# Side-chain changes in a nanobody designed against an Enterovibrio TNase-like protein

The target was a TNase-like domain-containing protein from Enterovibrio.

Target sequence: MSFMSWAESTIHQFPATLVKVVDGDTFRMLLEVYPRQFNEVDVRLYGIDAPESRRGSKQGMPIPECEIELGKAVTQHIDSILDNADSLMVNNIDPSKTKFAGRIVGDVWFESDGIEMSVAEYLLEQNLVVPYYGGKRSIWDCDQITR

Starting nanobody, numbered sequentially along the chain: QVQLQESGGGLVQAGGSLRLSCAASGNTFSIFGYGWYRQAPGKERELVASIFVLDNTNYADSVKGRFTISRDNAKNTVYLQMNSLKPEDTAVYYCAAARYNYRGDARLRPSVYDYWGQGTQVTVSS

Predicted structure:
Amino acid sequence: MSFMSWAESTIHQFPATLVKVVDGDTFRMLLEVYPRQFNEVDVRLYGIDAPESRRGSKQGMPIPECEIELGKAVTQHIDSILDNADSLMVNNIDPSKTKFAGRIVGDVWFESDGIEMSVAEYLLEQNLVVPYYGGKRSIWDCDQITR
Amino acid sequence: QVQLQESGGGLVQAGGSLRLSCAASGNTFSIFGYGWYRQAPGKERELVASIFVLDNTNYADSVKGRFTISRDNAKNTVYLQMNSLKPEDTAVYYCAAARYNYRGDARLRPSVYDYWGQGTQVTVSS
């Protein structure tokens, strides 16, 4: 039991490899859904909303440049972590939130040198993302984004 | 798992400068935040400076404007540049690593740091 802590529910856990970090809360991954059978999917992290990394509008307002800068930095940081991880795992897939083939909502875990962490929990505890469970998306306050 | 090794300590005259280095082992360097602590004889260990993910830095009031913390992810190394040194900066300096960027007073507590180096002596003569 303890030697399989991040894989306690093997029926609902998929070994994964990173294809691309799309943004701070969405990763393109190759999931091993059956031995030697792989699906390429975009995994949207459950429970968080990352700062936007592209120009555009949110709630009728231009996305602040400070949010875009933060979103790019968060994306780059996650890319480094997941590229250097010893292993990746996807679990807790929410079938009710899958909108089309190739995109799912769930949890991503990484392991590096015996350290196992949820990506969403890690980002929340680093204060890089905000909790999100649907509804109105947050706008980052540039006065709260400090160096 | 993570091993931290400090270097760059030594004897320096008041007003001088030193640069401390903290080399970290393994491939987890970039996921952690780092702090420099110091402990003078007969005193408690105190936070000097910390650097967290995306270069989120904090300094003790006693060192603001004199000390600069930085990191080089390519070298897995954290630095403490110490300028305008004073005799009261004399202490053993320790590097520490933490998984999470705790807010408020929690980040001052040594207990929130998971890994510690062995320390390097800094002595500032008057």

All structures and outcomes below were predicted computationally, and none was tested by experiment.

## 1. N101R

The first variant replaced N101 in the nanobody's CDR3 with arginine. The asparagine lay against target Q126, made a backbone-to-backbone hydrogen bond with target E125 and had a further backbone hydrogen bond to target N127. Predicted affinity decreased sharply, and no reliable complex emerged. A long, charged side chain may have been hard to accommodate where the two backbones ran so close.

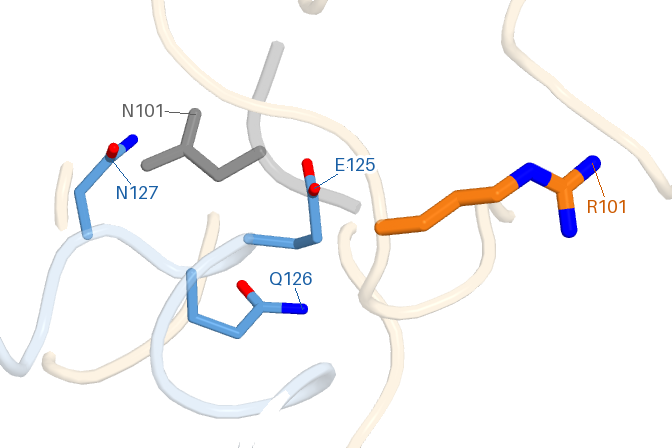
N101R overlaid on the earlier pose near target E125, Q126 and N127, with the old side chain gray, the new one orange and target residues blue. Throughout, dashed lines are the polar contacts of just the one model drawn; some don't hold up in repeat predictions, and the text doesn't count them.

## 2. G26E

G26, in CDR1 of the nanobody, only grazed target D113. Its replacement by glutamate was predicted to be strongly deleterious, and the model could not place the binder with confidence. The loop may have needed glycine's small size or backbone freedom, and repulsion from D113 could have added to the cost.

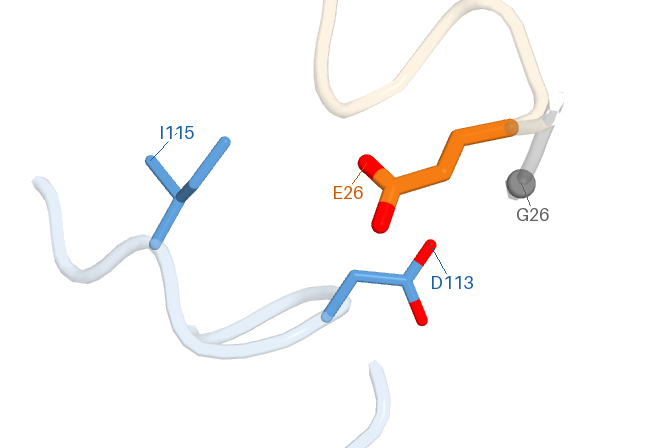
G26E overlaid on the earlier pose, with target D113 and I115.

## 3. I31L

Nanobody I31, in CDR1, rested on a hydrophobic patch formed by target I81, F110 and Y122, with a backbone hydrogen bond to Y122. The change to leucine was predicted to improve binding, and this variant became the running best.

Leucine kept the same partners, so the contacts at this position did not explain the gain; its different branching may simply have fitted better. Elsewhere, nanobody N27 gained side-chain contact and a hydrogen bond with target D113, and nanobody N101 bonded to the backbone of target Q126. Nanobody Y100 lost touch with target M117.

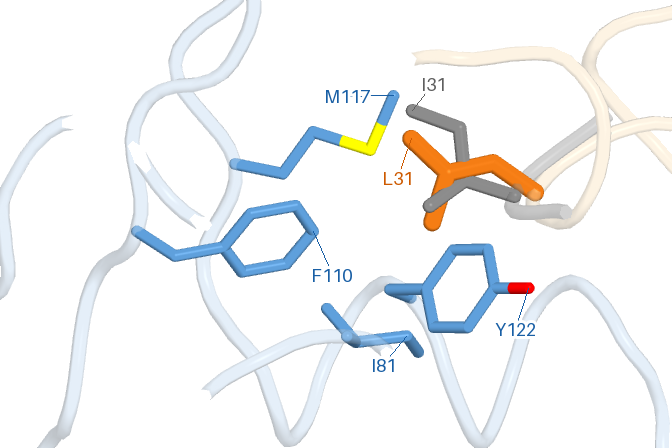
I31L among target I81, F110, M117 and Y122.

## 4. Y100R

In the running best, Y100 of CDR3 leaned against target E125. With arginine in its place, the variant came out ahead in the prediction, and the change was carried forward alongside I31L. R100 also lay against E125, and nanobody N56 gained a hydrogen bond to the backbone of target R147. A positive charge beside the glutamate plausibly helped, although no salt bridge was seen at this stage.

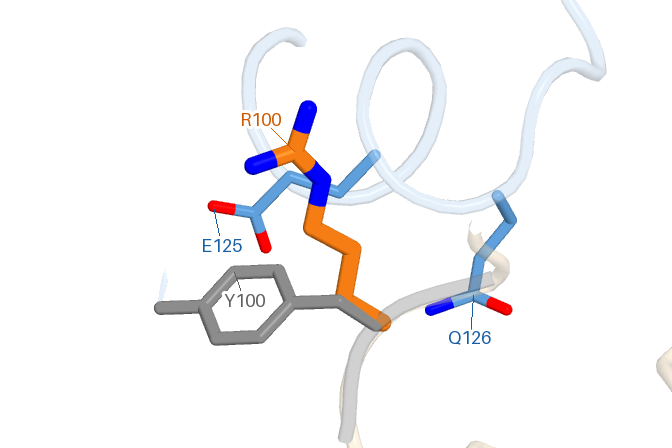
Y100R beside target E125 and Q126.

## 5. G26D

Nanobody G26, still in marginal contact with target D113, was next changed to aspartate. The variant ranked far worse and yielded no dependable binding mode. The shorter acid thus did not avoid the problem seen with glutamate, which suggested that the cause was the loss of glycine, the negative charge, or both.

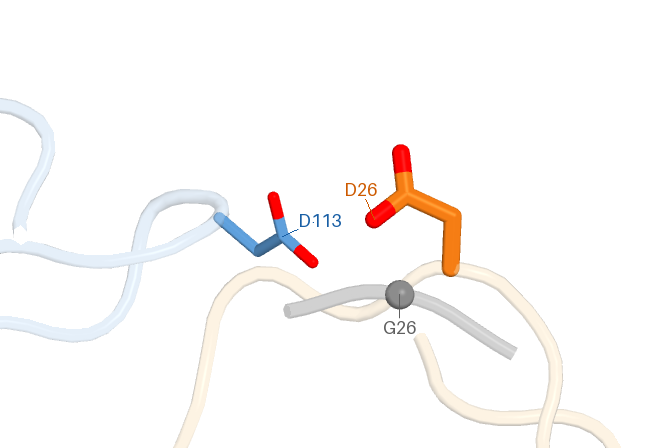
G26D overlaid on the earlier pose next to target D113.

## 6. G26N+L31D+N58F

Of the nanobody residues changed here, G26 brushed target D113, L31 covered target I81, F110 and Y122, and N58 in CDR2 had no lasting contact with the target. The combination was predicted to impair binding severely, leaving the pose uncertain. Putting a carboxylate on a hydrophobic patch is usually costly, and the glycine was again removed, but the effects could not be separated.

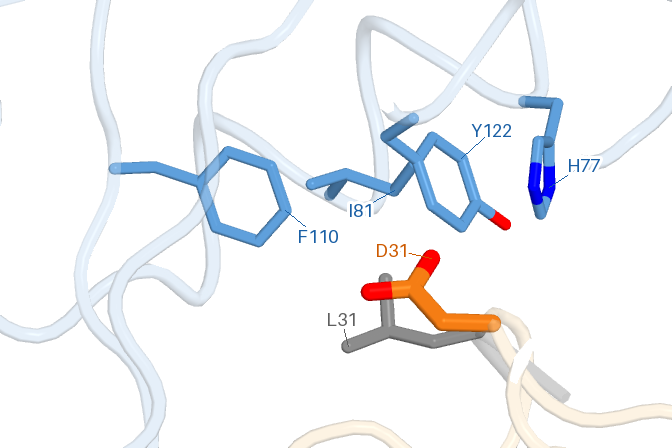
L31D overlaid on the earlier pose, with target H77, I81, F110 and Y122.

## 7. R100L

Leucine was substituted for nanobody R100, the CDR3 residue lying against target E125. Predicted affinity decreased greatly, and no convincing complex was obtained. Tyrosine and arginine had both supported a defined pose, and both are long with a polar tip. A shorter, wholly nonpolar side chain was probably a poor neighbour for the glutamate.

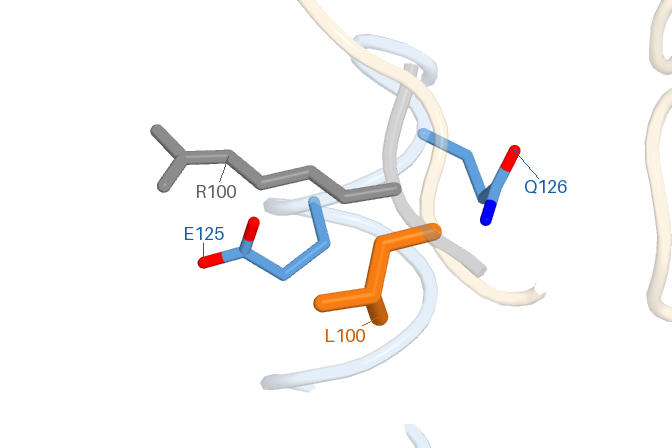
R100L near target E125 and Q126.

## 8. T28Q

T28, in the nanobody's CDR1, sat against the target strand residues S112 and I115. The glutamine variant came out far behind in the prediction. Q28 still touched I115 and formed a hydrogen bond to the backbone of S112, so the contacts gave no clear reason for the loss. Compact threonine may have fitted the strands better than a long, flexible amide.

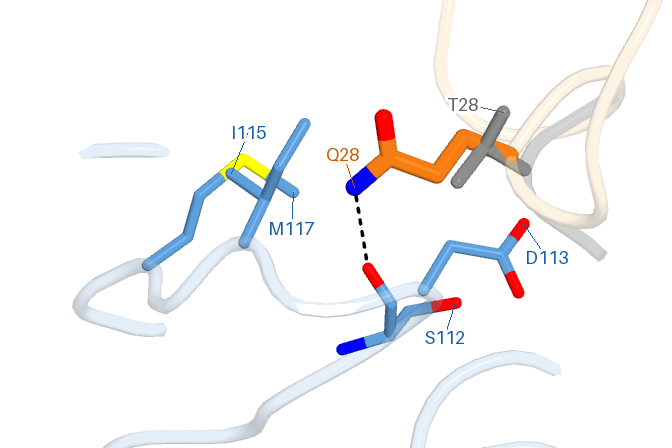
T28Q with target S112, D113, I115 and M117.

## 9. R107P

Nanobody R107, further along CDR3, made only glancing contact with target R147. Changing it to proline was predicted to be deleterious. P107 had no persistent target contact, and the hydrogen bond from nanobody N56 to the R147 backbone disappeared. Since the arginine had touched so little, proline may have acted mainly by constraining the loop.

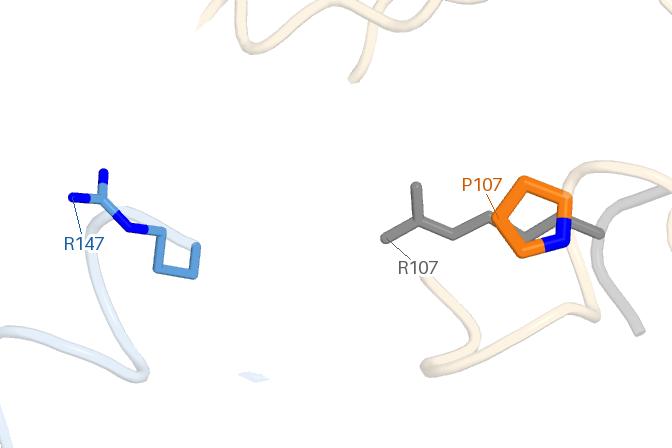
R107P and target R147.

## 10. L54Y

L54 in CDR2 nestled against the target's helical residues A73 and H77 and its loop residue L128. Tyrosine at this position was predicted to impair binding heavily, and the binder had no well-defined placement. The ring and its hydroxyl were probably too bulky or too polar for a largely hydrophobic site that had accommodated leucine.

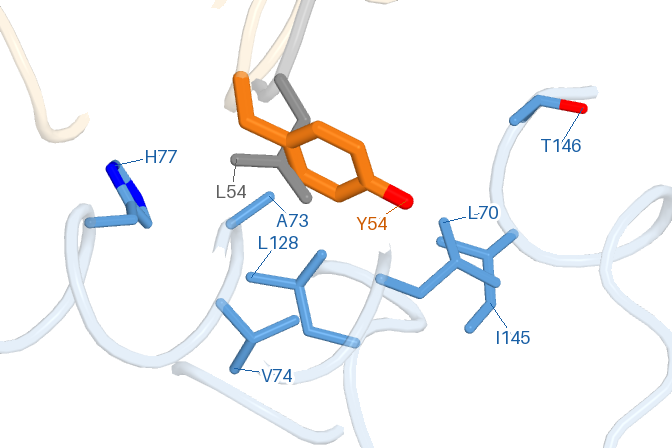
L54Y with target L70, A73, V74, H77, L128, I145 and T146.

## 11. R103T

The nanobody's R103, in CDR3, rested against target N127. Its replacement by threonine was predicted to be roughly neutral, and the running best was retained. T103 only just reached N127, while nanobody T28 lost contact with target I115. Neither the length nor the charge of the arginine appeared to matter much.

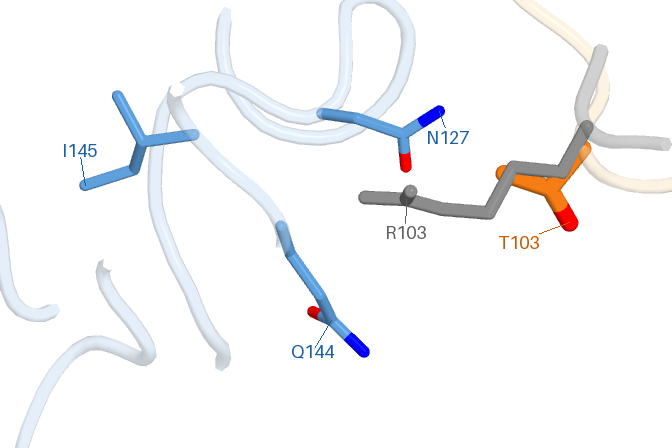
R103T with target N127, Q144 and I145.

## 12. T28S+L31Y+R99S

This variant altered both CDR1 and CDR3. T28 had touched target S112 and I115, L31 had occupied the patch of target I81, F110 and Y122, and R99 had made a backbone hydrogen bond to target Q126. It ranked far worse, with no trustworthy pose. Tyrosine may have overfilled the patch, or either serine may have removed useful support; no single change could be blamed.

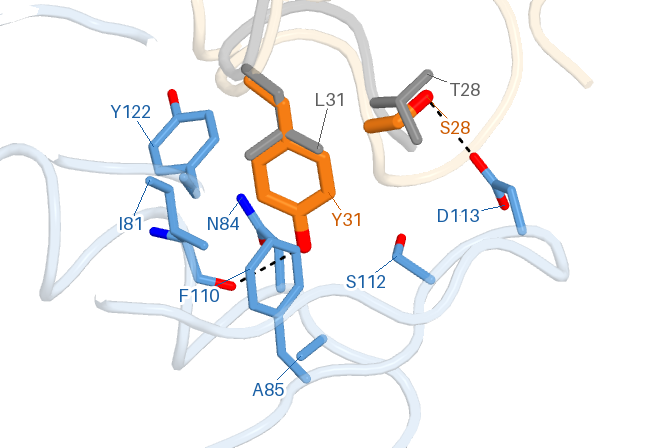
L31Y and T28S with target I81, N84, A85, F110, S112, D113 and Y122.

## 13. L54F+N101K+R107I

Before these changes, nanobody L54 contacted target A73, H77 and L128, N101 ran along target E125, Q126 and N127, and R107 skimmed target R147. Together they were predicted to be highly deleterious.

F54 reached additionally to target L70 and V74, K101 kept the asparagine's contacts, and I107 had no stable partner. However, the pose shifted, separating nanobody V53 from target Q126 and breaking the bond between nanobody N56 and the R147 backbone. The larger ring may have displaced CDR2, though any of the changes could have contributed. Wider contact at one position did not ensure a better prediction.

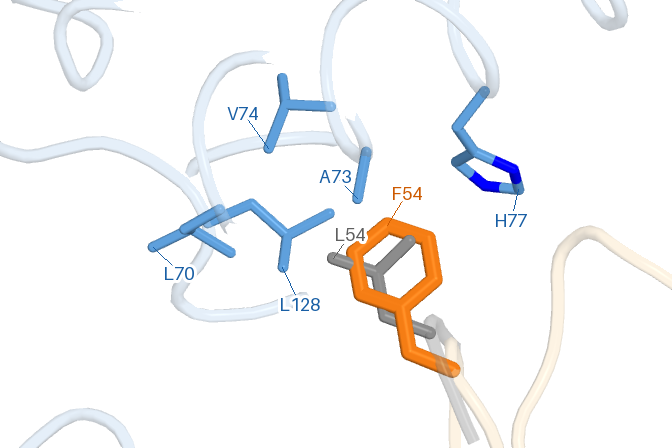
L54F among target L70, A73, V74, H77 and L128.

## 14. S30R+N56E+R103L

This variant changed a residue in each CDR. S30 lightly touched target H77 and Y122, N56 lay against target R147 and bonded to its backbone, and R103 rested on target N127. Predicted affinity increased, and all three changes entered the running best.

R30 extended along the target helix to S80 and N84, forming a hydrogen bond with S80. E56 had no consistent target contact, and L103 stayed against N127. Nanobody N27 gained a hydrogen bond to the backbone of target N84, nanobody T28 lost target I115, and in this design R100 formed a salt bridge with target E125. The new helix contacts were a plausible source of the gain, but this variant alone could not show that.

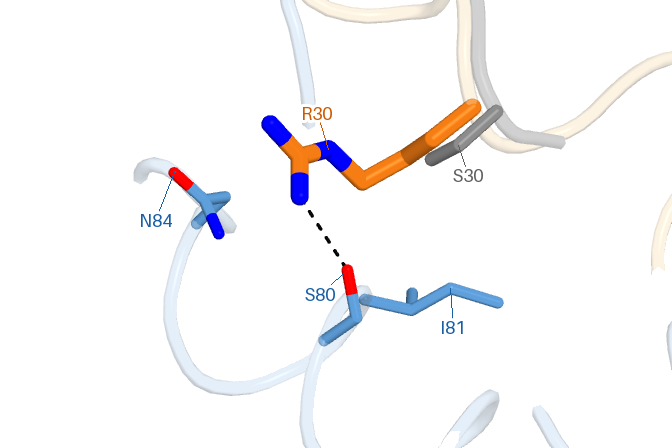
S30R beside target S80, I81 and N84.

## 15. L54G

Nanobody L54, now in contact with target A73, V74, H77 and L128, was changed to glycine. The variant fell far behind in the prediction, and its position on the target was unresolved. Removing the side chain presumably left the hydrophobic site unfilled and loosened CDR2. Taken with the aromatic substitutions, this pointed to a preference for intermediate size.

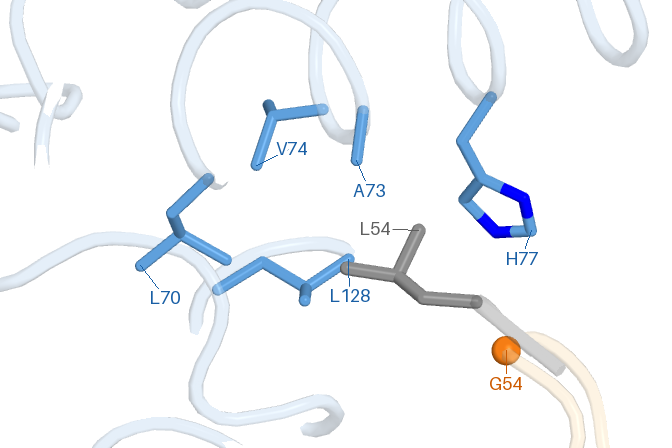
L54G with target L70, A73, V74, H77 and L128.

## 16. E56N

E56 in CDR2, which had no regular partner on the target, was returned to the original asparagine. Predicted affinity was essentially unchanged, so the running best kept its glutamate. N56 made no lasting contact either, and the salt bridge between nanobody R100 and target E125 was lost without evident cost. N56E had therefore probably contributed little to the gain in variant 14.

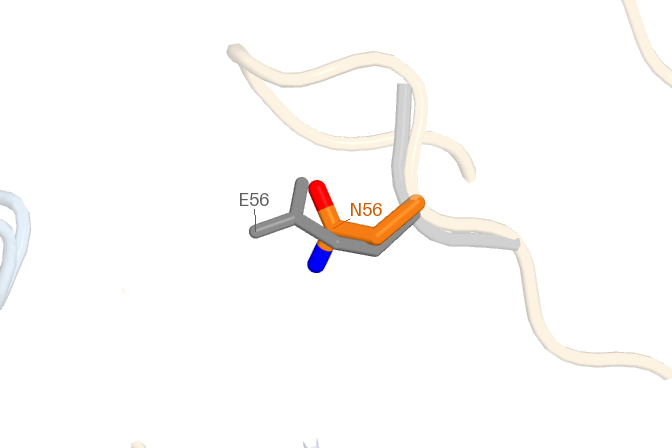
E56N, with no target residue close enough to be drawn.

## 17. R30S

Nanobody R30, which lay along target S80 and N84 and bonded to S80, was returned to serine. This was predicted to impair binding. S30 again made only slight contact with target H77 and Y122. The bond from nanobody N27 to the N84 backbone and the R100 salt bridge to target E125 were both lost, although nanobody V53 gained contact with target L128. The reversion isolated R30 as a contributor to the earlier gain, probably because it could reach polar helix residues that serine could not.

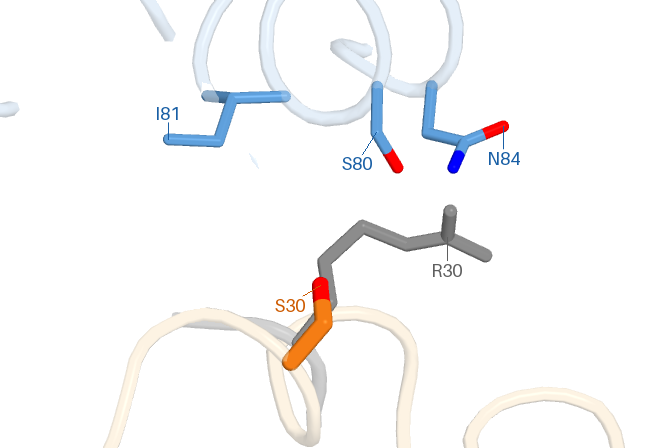
R30S beside target S80, I81 and N84.

## The final design and the target's preferences

The best design overall was variant 14, carrying S30R+I31L+N56E+Y100R+R103L. It ranked far better than the starting nanobody, and its interface was predicted with confidence.

Final sequence: QVQLQESGGGLVQAGGSLRLSCAASGNTFRLFGYGWYRQAPGKERELVASIFVLDETNYADSVKGRFTISRDNAKNTVYLQMNSLKPEDTAVYYCAAARRNYLGDARLRPSVYDYWGQGTQVTVSS

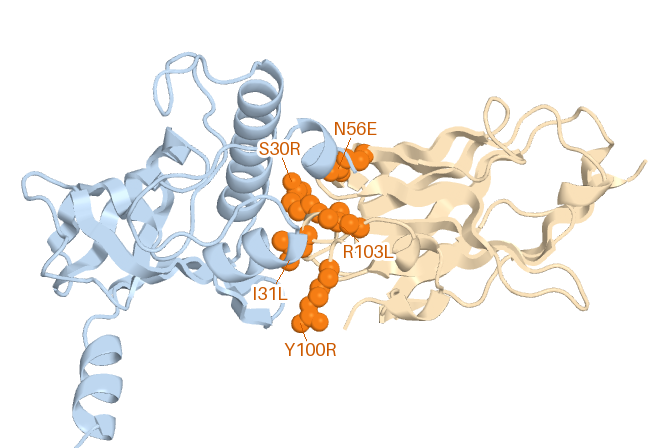
The final complex, with the target pale blue, the nanobody pale orange and the side chains that differ from the start shown as orange spheres.

The predictions favored medium-sized aliphatic side chains on two largely hydrophobic sites. Nanobody L31 covered target I81, F110 and Y122, where it outperformed isoleucine. Nanobody L54 met target A73, V74, H77 and L128, with its neighbour V53 against target H77 and Q126.

At the polar surfaces, the predictions favored arginine at nanobody position 30, reaching target S80 and N84, and at position 100, beside target E125. Nanobody R99 and N101 held CDR3 against target E125 to N127, largely through backbone hydrogen bonds. In CDR1, the best design retained G26, N27 bonded to target N84 and D113, and compact T28 against target S112. Nanobody positions 56 and 103 appeared tolerant of the residues tried.

The predictions argued against acidic residues at nanobody position 26, glutamine at 28, tyrosine or glycine at 54, leucine at 100, arginine at 101 and proline at 107. Aspartate or tyrosine at 31, phenylalanine at 54 and lysine at 101 also warranted caution, although they were tested only alongside other changes.